Reshaping a nanobody against a Pseudoxanthomonas DUF3247 family protein

Target, the DUF3247 family protein (possibly just one domain of it): MNELPERIVESQEEIARLEALCRVLDDQAQVRLRLADGSYVDGVVAVRPSMQTFRLDGREGTNALLRLEPLSGTTPPRYLWLDGVAEVIRLGTA

Starting binder, a 125-residue nanobody: DVQLVESGGGLVQPGGSLRLSCAASGRTSDILSTGWFRQAPGKAREFVVAISVLGTREDAVSLEGRFTISRDNAKNTVYLQINSLRPEDTAVYYCASAFSVSRDKLSDEDRYDYWGQGTLVTVSS

A model of the two together, with the target as the first chain:
């Protein structure tokens, strides 16, 4: 595991929400994400994210790492933890 | 694009019930949120209830649970069950959809990209 999340999700309701986010962020989806801090990130979901189990501070929980490719150009990919995604806007699919 | 068509409105007596339907066509696979709004004559349009593909539900608190939203994914149709109808429920009811979903509020009209023409519910006195 190369990177650990700052937060994990433990409740059944939040786990179900993360699972649904993984389904919404399907291969080739073009999306705009609003993050918890109010900022926006646009990108293409090349690979649907998968939920993973983590241990953090003695507690066990879940999160998912999302990789967004740029919509165009040569900007590096962006990596985001899904618990920090407040809003998903579908722009289209390729 | 998405087209939304509401149906099921009509004249009912106080205490009655109605089920409104919102049938979607077009880019229905991109719809992530669906909501119901209403507008009484001479008043601003107000939020009633909404649901998202993430399972998020939000109800207008002032309506005290008399309004229930449900979805039939196979038919691309969302329903609004209205119970214990009162004269103040008289309004044009609008279905709205969005290609977005938020973990927080679904009540903001500005989130919704597509709107139906509305269906009139009249509750007699």
């Amino acid at each position: 595991m190369n990177e650990l999340p700052e937060r994990i999700v433990e409740s059944q309701e939040e786990i179900a929400r993360l699972e649904a986010l993984c389904r919404v962020l399907d291969d080739q989806a073009q999306v705009r994400l609003r993050l918890a801090d109010g900022s926006y990130v646009d990108g293409v979901v090349a690979v649907r994210p998968s939920m993973q189990t983590f241990r953090l501070d003695g507690r066990e929980g879940t999160n998912a790492l999302l990789r967004l490719e740029p919509l165009s150009g040569t900007t590096p990919p962006r990596y985001l933890w899904l618990d920090g995604v407040a809003e998903v806007i579908r722009l289209g699919t390729a | 694009d998405v087209q939304l068509v509401e149906s099921g409105g009509g004249l009912v007596q106080p205490g009655g019930s109605l089920r409104l339907s919102c049938a979607a066509s077009g880019r229905t696979s991109d719809i992530l949120s669906t909501g119901w709004f209403r507008q009484a004559p001479g008043k601003a349009r107000e939020f009633v209830v909404a649901i998202s593909v993430l399972g998020t539900r939000e109800d207008a608190v002032s309506l005290e649970g008399r309004f229930t939203i449900s979805r039939d994914n196979a038919k691309n149709t969302v329903y609004l069950q209205i119970n214990s109808l009162r004269p103040e429920d008289t309004a044009v009811y609008y279905c709205a959809s969005a290609f977005s979903v938020s973990r927080d509020k679904l009540s903001d009209e500005d989130r919704y990209d597509y709107w139906g023409q509305g269906t009139l519910v009249t509750v007699s006195s």

The site combines a helical face of the target, including R17, A20, L21 and V24, with a strand running from A86 to R90. The binder's CDR3 lies along that strand, making backbone hydrogen bonds through F99, V101 and R103, while CDR1 and CDR2 bring leucines against the helical face. Numbering is sequential along each chain and follows no antibody scheme.

Every structure and every effect on binding described here is a computed prediction, with nothing measured. Each round makes replacements in the binder and is compared with the reference, the best design up to that point.

1. D30Y and F99Y put tyrosines in CDR1 and CDR3. D30 forms a salt bridge with target R90, and F99 hydrogen-bonds to the same residue, backbone to backbone. The pair scores below the reference and is dropped. The variant has no reliably predicted placement on the target, so there are no new contacts to read, and neither tyrosine can be singled out.

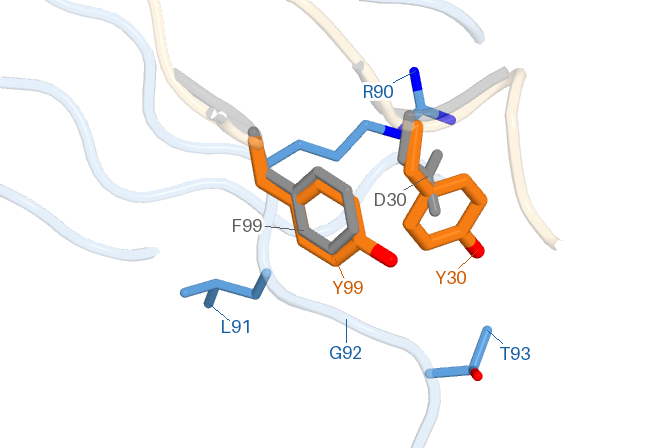
D30Y and F99Y beside target R90, L91, G92 and T93, with old side chains in gray, new ones in orange and target residues in blue. The close-ups each come from a single predicted structure, whose polar contacts are dashed; some don't hold up in repeat predictions, and the text doesn't count them.

2. D104E lengthens an acidic CDR3 side chain that has no consistent contact with the target. The prediction comes out about level, and the reference keeps D104. The glutamate forms a salt bridge with target R34, and binder L32 picks up target V88. An acid seems at home here, though these additions bring no clear advantage.

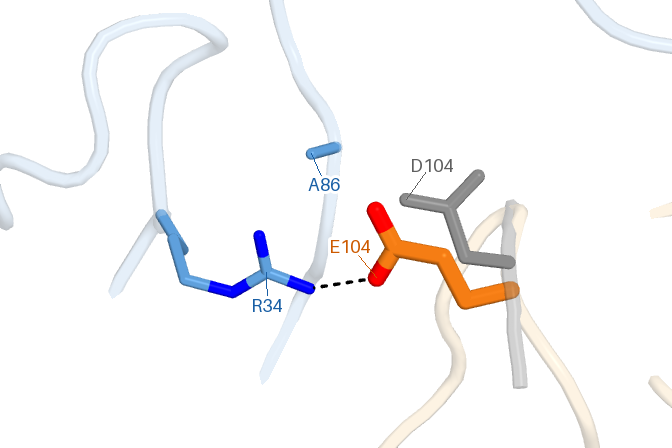
D104E with target R34 and A86.

3. T34S in CDR1 comes with T56E in CDR2, and neither threonine regularly touches the target. This design scores above the reference and takes its place, carrying both replacements forward. S34 still makes no lasting contact, while E56 forms a salt bridge with target R17. The bridge from binder R111 to target E87 is lost. An acid could suit R17, which also has the binder's positive R103 close by, but the gain belongs to the two replacements together.

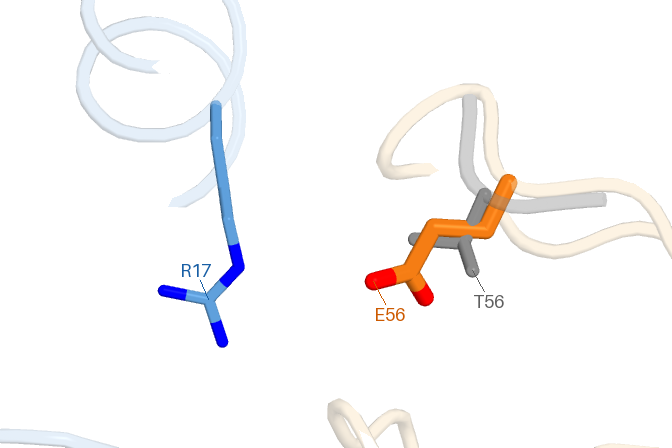
T56E with target R17.

4. D104Y puts an aromatic ring in place of an aspartate that, in the new reference, forms a salt bridge with target R34. It comes out far behind in the prediction and is discarded. The tyrosine rests against R34 but cannot pair with its charge. Since glutamate is tolerated here, negative charge probably matters more than the exact length of the side chain.

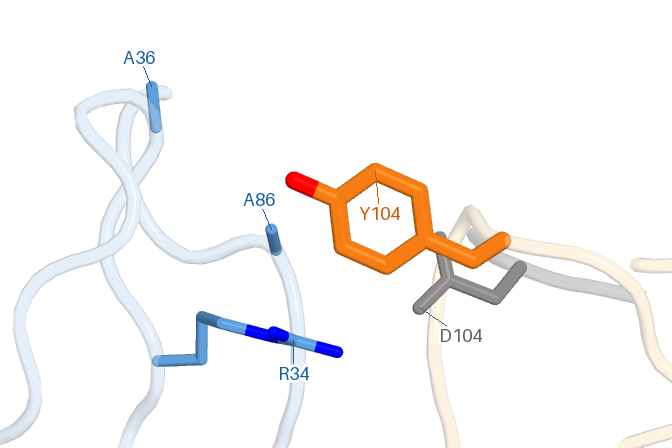
D104Y with target R34, A36 and A86.

5. F99W enlarges the ring of the residue whose backbone bonds to target R90. The result scores far below the reference, so F99 stays. The backbone bond survives, and binder R111 even regains its bridge to target E87, which leaves the drop unexplained by the contacts. Perhaps the larger ring fits poorly within the binder's own loop structure.

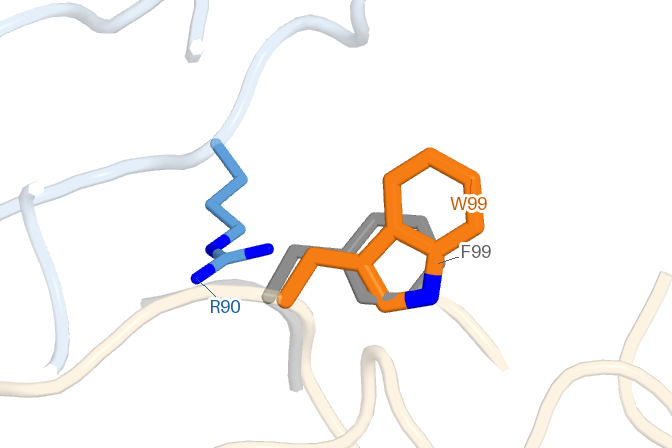
F99W with target R90.

6. V53W and V101Y exchange two valines for large aromatics. V53 in CDR2 sits against target V24, and V101 in CDR3 shares a backbone hydrogen bond with target V88. The variant falls far behind in the prediction and is set aside. How it would sit on the target is uncertain. Crowding between helix and strand is plausible, from either ring or both.

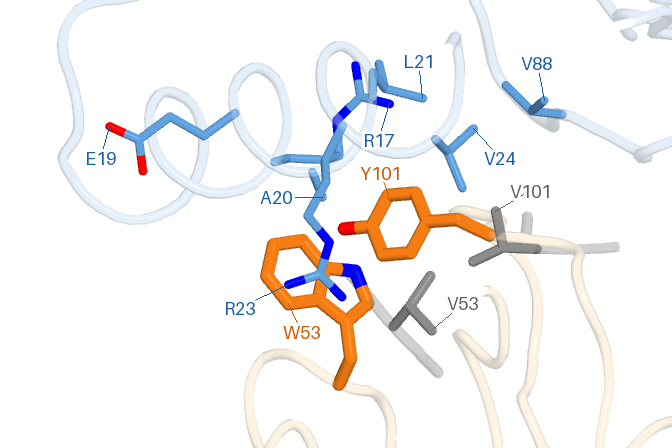
V53W and V101Y among target residues including R17, A20, L21, V24 and V88.

7. D30E and L32M both lengthen CDR1 side chains. D30 lies against target R90 and pairs with its charge, while L32 touches target V24 and R90. Together they score far below the reference, and neither is kept. E30 still meets R90 but without the salt bridge, and M32 adds target V88 to the leucine's contacts. The lost charge pair or the greater flexibility could be responsible, and this round cannot separate them.

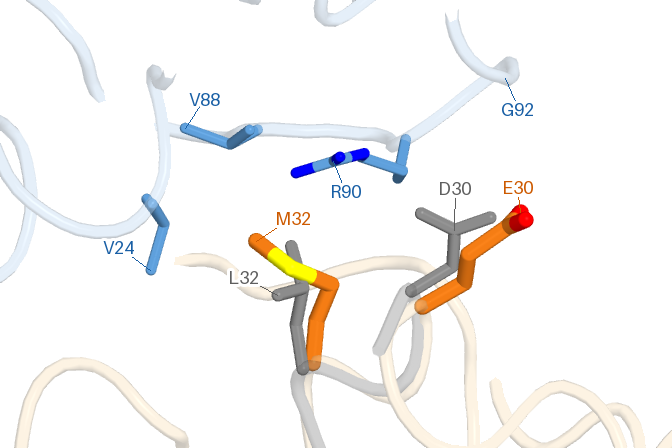
D30E and L32M with target V24, V88, R90 and G92.

8. L54M is combined with F99D. L54 covers target R17, A20 and L21 on the helical face, and F99 makes its backbone bond to target R90. In the prediction the pair lands far behind, leaving the reference unchanged. No dependable binding pose emerges. Trading a hydrophobic ring for a small acid is the more drastic change, but the methionine may also contribute.

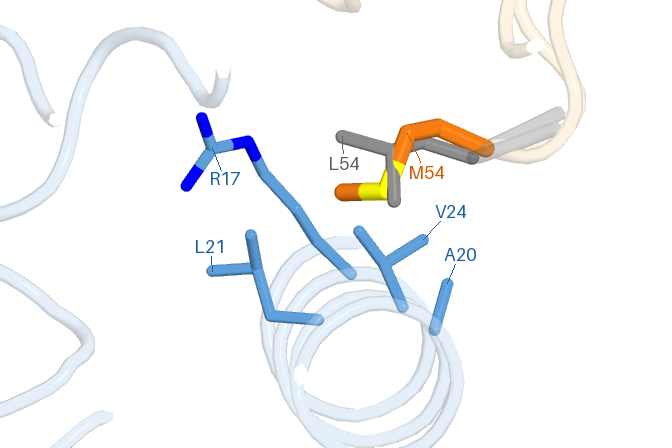
L54M with target R17, A20, L21 and V24.

9. L54V shortens the same leucine, the one against target R17, A20 and L21. It scores far above the reference and becomes the new one, alongside S34 and E56. Valine keeps those helical contacts, and the rest of the interface shifts. Binder S102 gains a hydrogen bond to target R34, K105 comes against R34, and R103 against target A86, while D30 lets go of target R90. A more compact hydrophobic side chain probably lets the binder settle into a better position for CDR3.

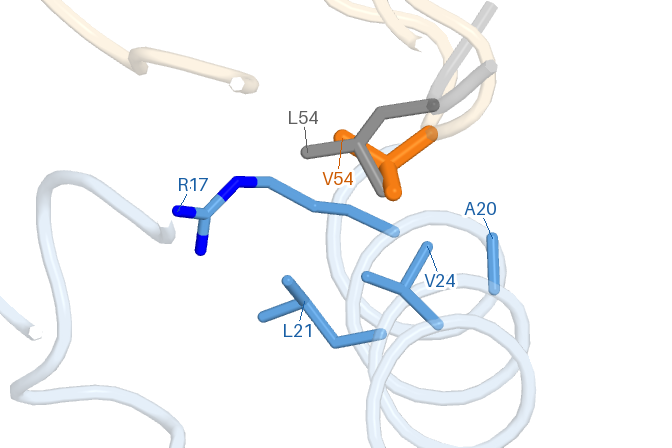
L54V with target R17, A20, L21 and V24.

10. L32P places proline in CDR1, where leucine contacts target V24 and R90. This one comes out far behind in the prediction, and L32 remains. The model cannot place the variant with confidence. Proline has less reach than leucine and restricts the backbone, so it may both remove a hydrophobic contact and distort the loop.

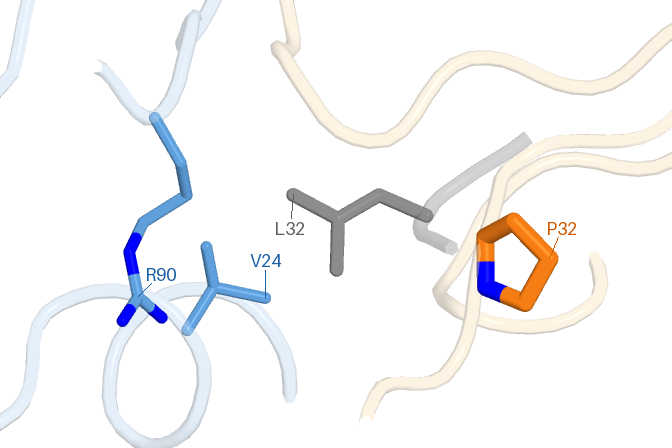
L32P with target V24 and R90, the variant laid onto the earlier design's pose.

11. S102P and R103D change neighbors in CDR3. S102 hydrogen-bonds to target R34 and touches target E87. R103 forms a salt bridge with target E14, lies against target R17 and A86, and bonds to the A86 backbone. The design scores far below the reference and is abandoned. Its docking is left unresolved. Proline removes a hydroxyl and constrains the backbone, while aspartate reverses the charge facing E14, and either could be damaging.

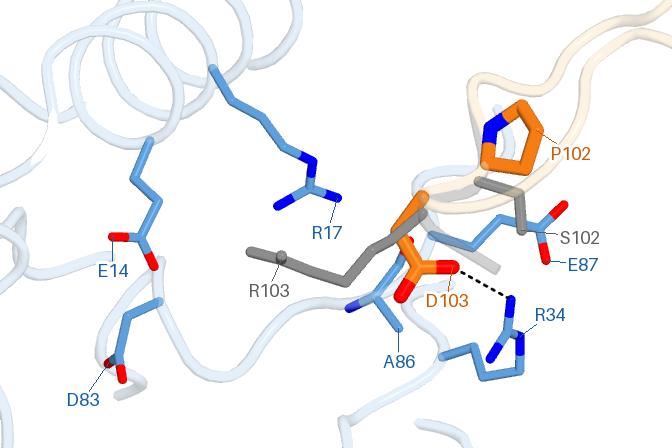
S102P and R103D with target E14, R17, R34, D83, A86 and E87.

12. V101N makes a hydrophobic position polar. The valine now rests against target V88 as well as bonding to its backbone. The prediction puts the variant far behind, so valine stays. Asparagine keeps the backbone pairing and adds a hydrogen bond to the V88 backbone, but loses the close packing. That suggests nonpolar contact is worth more here than an extra polar bond.

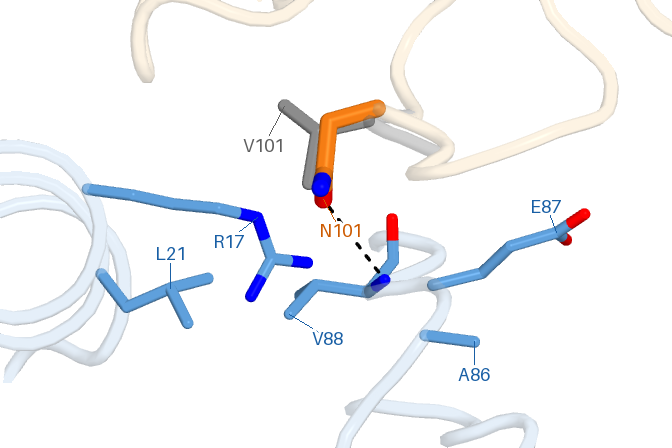
V101N with target R17, L21, A86, E87 and V88.

13. F99I swaps the ring for a branched aliphatic side chain at the position backbone-bonded to target R90. It scores far below the reference and is not retained. Isoleucine preserves the bond and adds contact with target I89, so the contacts again offer no explanation. With tryptophan also behind, phenylalanine's particular shape may be what supports the loop.

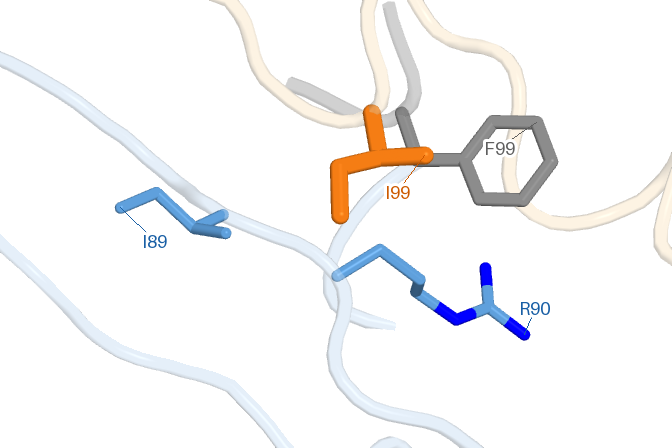
F99I with target I89 and R90.

14. E56L and F99E remove an acid from CDR2 and add one to CDR3. E56 pairs with target R17, and F99 bonds to the backbone of target R90. The combination comes out far behind in the prediction and is dropped. L56 only grazes R17, while E99 keeps the backbone bond. Binder R103 gains a hydrogen bond to the target D83 backbone, but V54, V101 and K105 lose their packing against target R17, V88 and R34, respectively. Losing either the salt bridge or the ring could loosen the fit.

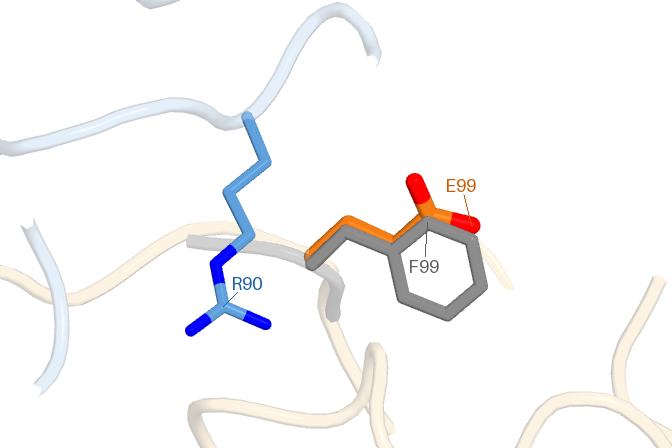
F99E with target R90.

15. K105E reverses the charge of a lysine lying against target R34, positive beside positive. The variant scores below the reference, which keeps K105. The glutamate does not pair with R34 or hold any other target contact. Binder D30 returns to target R90, but the S102 bond to R34, the R103 packing against target A86 and the R111 bridge to target E87 disappear. A second acid next to D104 may unsettle this part of the loop.

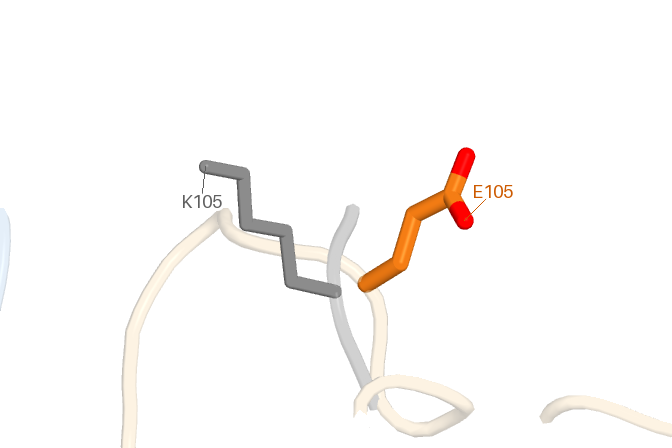
K105E with the old binder laid onto the new pose, where no target residue is near enough to be drawn.

16. D104M and R111A each remove a CDR3 charge. In the reference, D104 forms a salt bridge with target R34, and R111 with target E87. The pair trails far behind in the prediction and is discarded. No trustworthy pose is found. The result agrees with a preference for an acid at 104, but does not show how much R111 matters by itself.

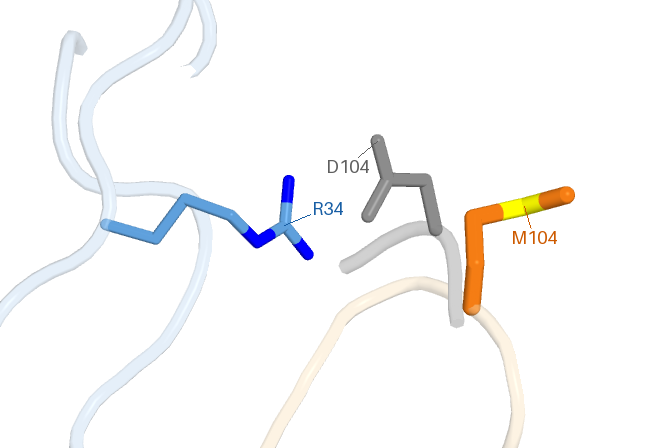
D104M with target R34.

17. V101L comes with K105G. V101 touches target V88 and bonds to its backbone, and K105 lies against target R34. The design scores about even with the reference, which stays as it is. Leucine preserves both kinds of V88 contact, while glycine leaves R34. Binder D30 gains packing and a backbone hydrogen bond with target R90, and E56 packs against target R17. Position 101 seems to accept another aliphatic residue and the lysine seems dispensable, although opposing effects could be cancelling.

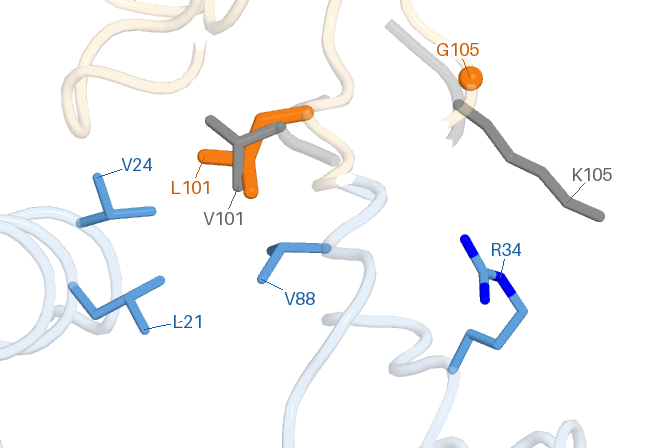
V101L and K105G with target L21, V24, R34 and V88.

18. F99L is paired with R103E. F99 has its backbone bond to target R90, while R103 bridges to target E14, bonds to the target A86 backbone and sits against A86 and the like-charged target R17. The variant scores far below the reference and is not kept. L99 retains its bond, and E103 pairs with R17 but loses E14 and the A86 backbone bond. Binder D30 regains R90, whereas V54 slips off target R17 and L21, and V101 loses its packing against target V88. The new charge pair apparently cannot make up for these losses, whichever replacement causes them.

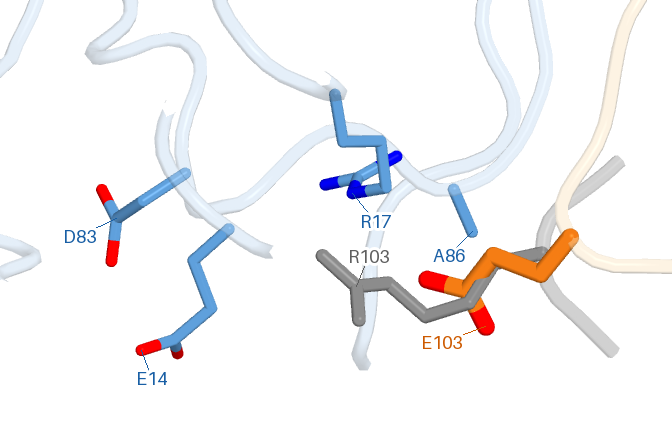
R103E with target E14, R17, D83 and A86.

19. S102R and D104N alter two partners of target R34. S102 hydrogen-bonds to it and touches target E87, and D104 forms a salt bridge with it. They come out far behind in the prediction, and the reference stands. R102 lies against E87 and R34, bringing like charges together, and N104 has no stable contact. Binder D30 regains target R90, but R103 loses its packing against target A86, K105 leaves R34, and R111 loses E87. Adding positive charge while removing negative charge probably suits this arginine poorly.

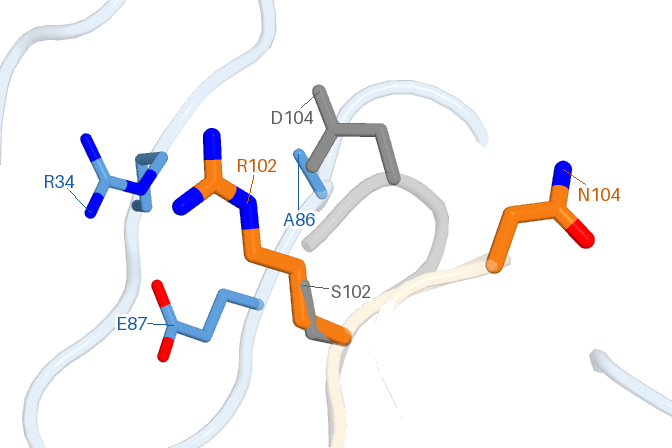
S102R and D104N with target R34, A86 and E87.

The best design overall is the one from round 9, carrying T34S, T56E and L54V. It scores far above the starting nanobody, and its interface is predicted with confidence.

Final binder: DVQLVESGGGLVQPGGSLRLSCAASGRTSDILSSGWFRQAPGKAREFVVAISVVGEREDAVSLEGRFTISRDNAKNTVYLQINSLRPEDTAVYYCASAFSVSRDKLSDEDRYDYWGQGTLVTVSS

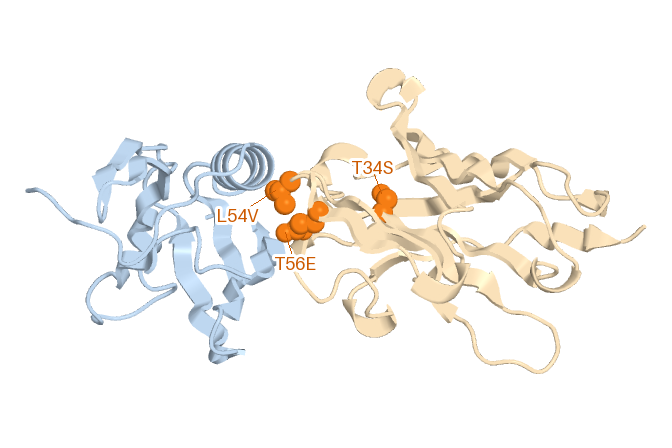
The whole final complex, with the target in pale blue, the binder in pale orange and the side chains that differ from the start as orange spheres.

For this target, the predictions favor a CDR3 that pairs its backbone with the strand, binder F99, V101 and R103 meeting target R90, V88 and A86, with S100 against target I89. Side chains still matter along this stretch. Position 99 does best as phenylalanine, for reasons the contacts do not reveal, and 101 as an aliphatic residue, valine or possibly leucine. On the helical face, the preference is for compact valine at 54 against target R17, A20 and L21, with leucine at 32 against target V24 and R90.

Around that core, the favored design has an acid at binder 104 and serine at 102 facing target R34, glutamate at 56 facing target R17, and arginines at 103 and 111 facing target E14 and E87. Of these, only position 104 is tested on its own. The binder's D30 bridge to target R90 appears optional.

The predictions argue against tryptophan or isoleucine at 99, asparagine at 101, proline at 32, tyrosine at 104 and glutamate at 105. Large aromatics at 53 and 101, and acids at 103, also fare poorly, though only in combinations. A close hydrophobic fit and well-placed charge pairs are favored over simply adding contacts.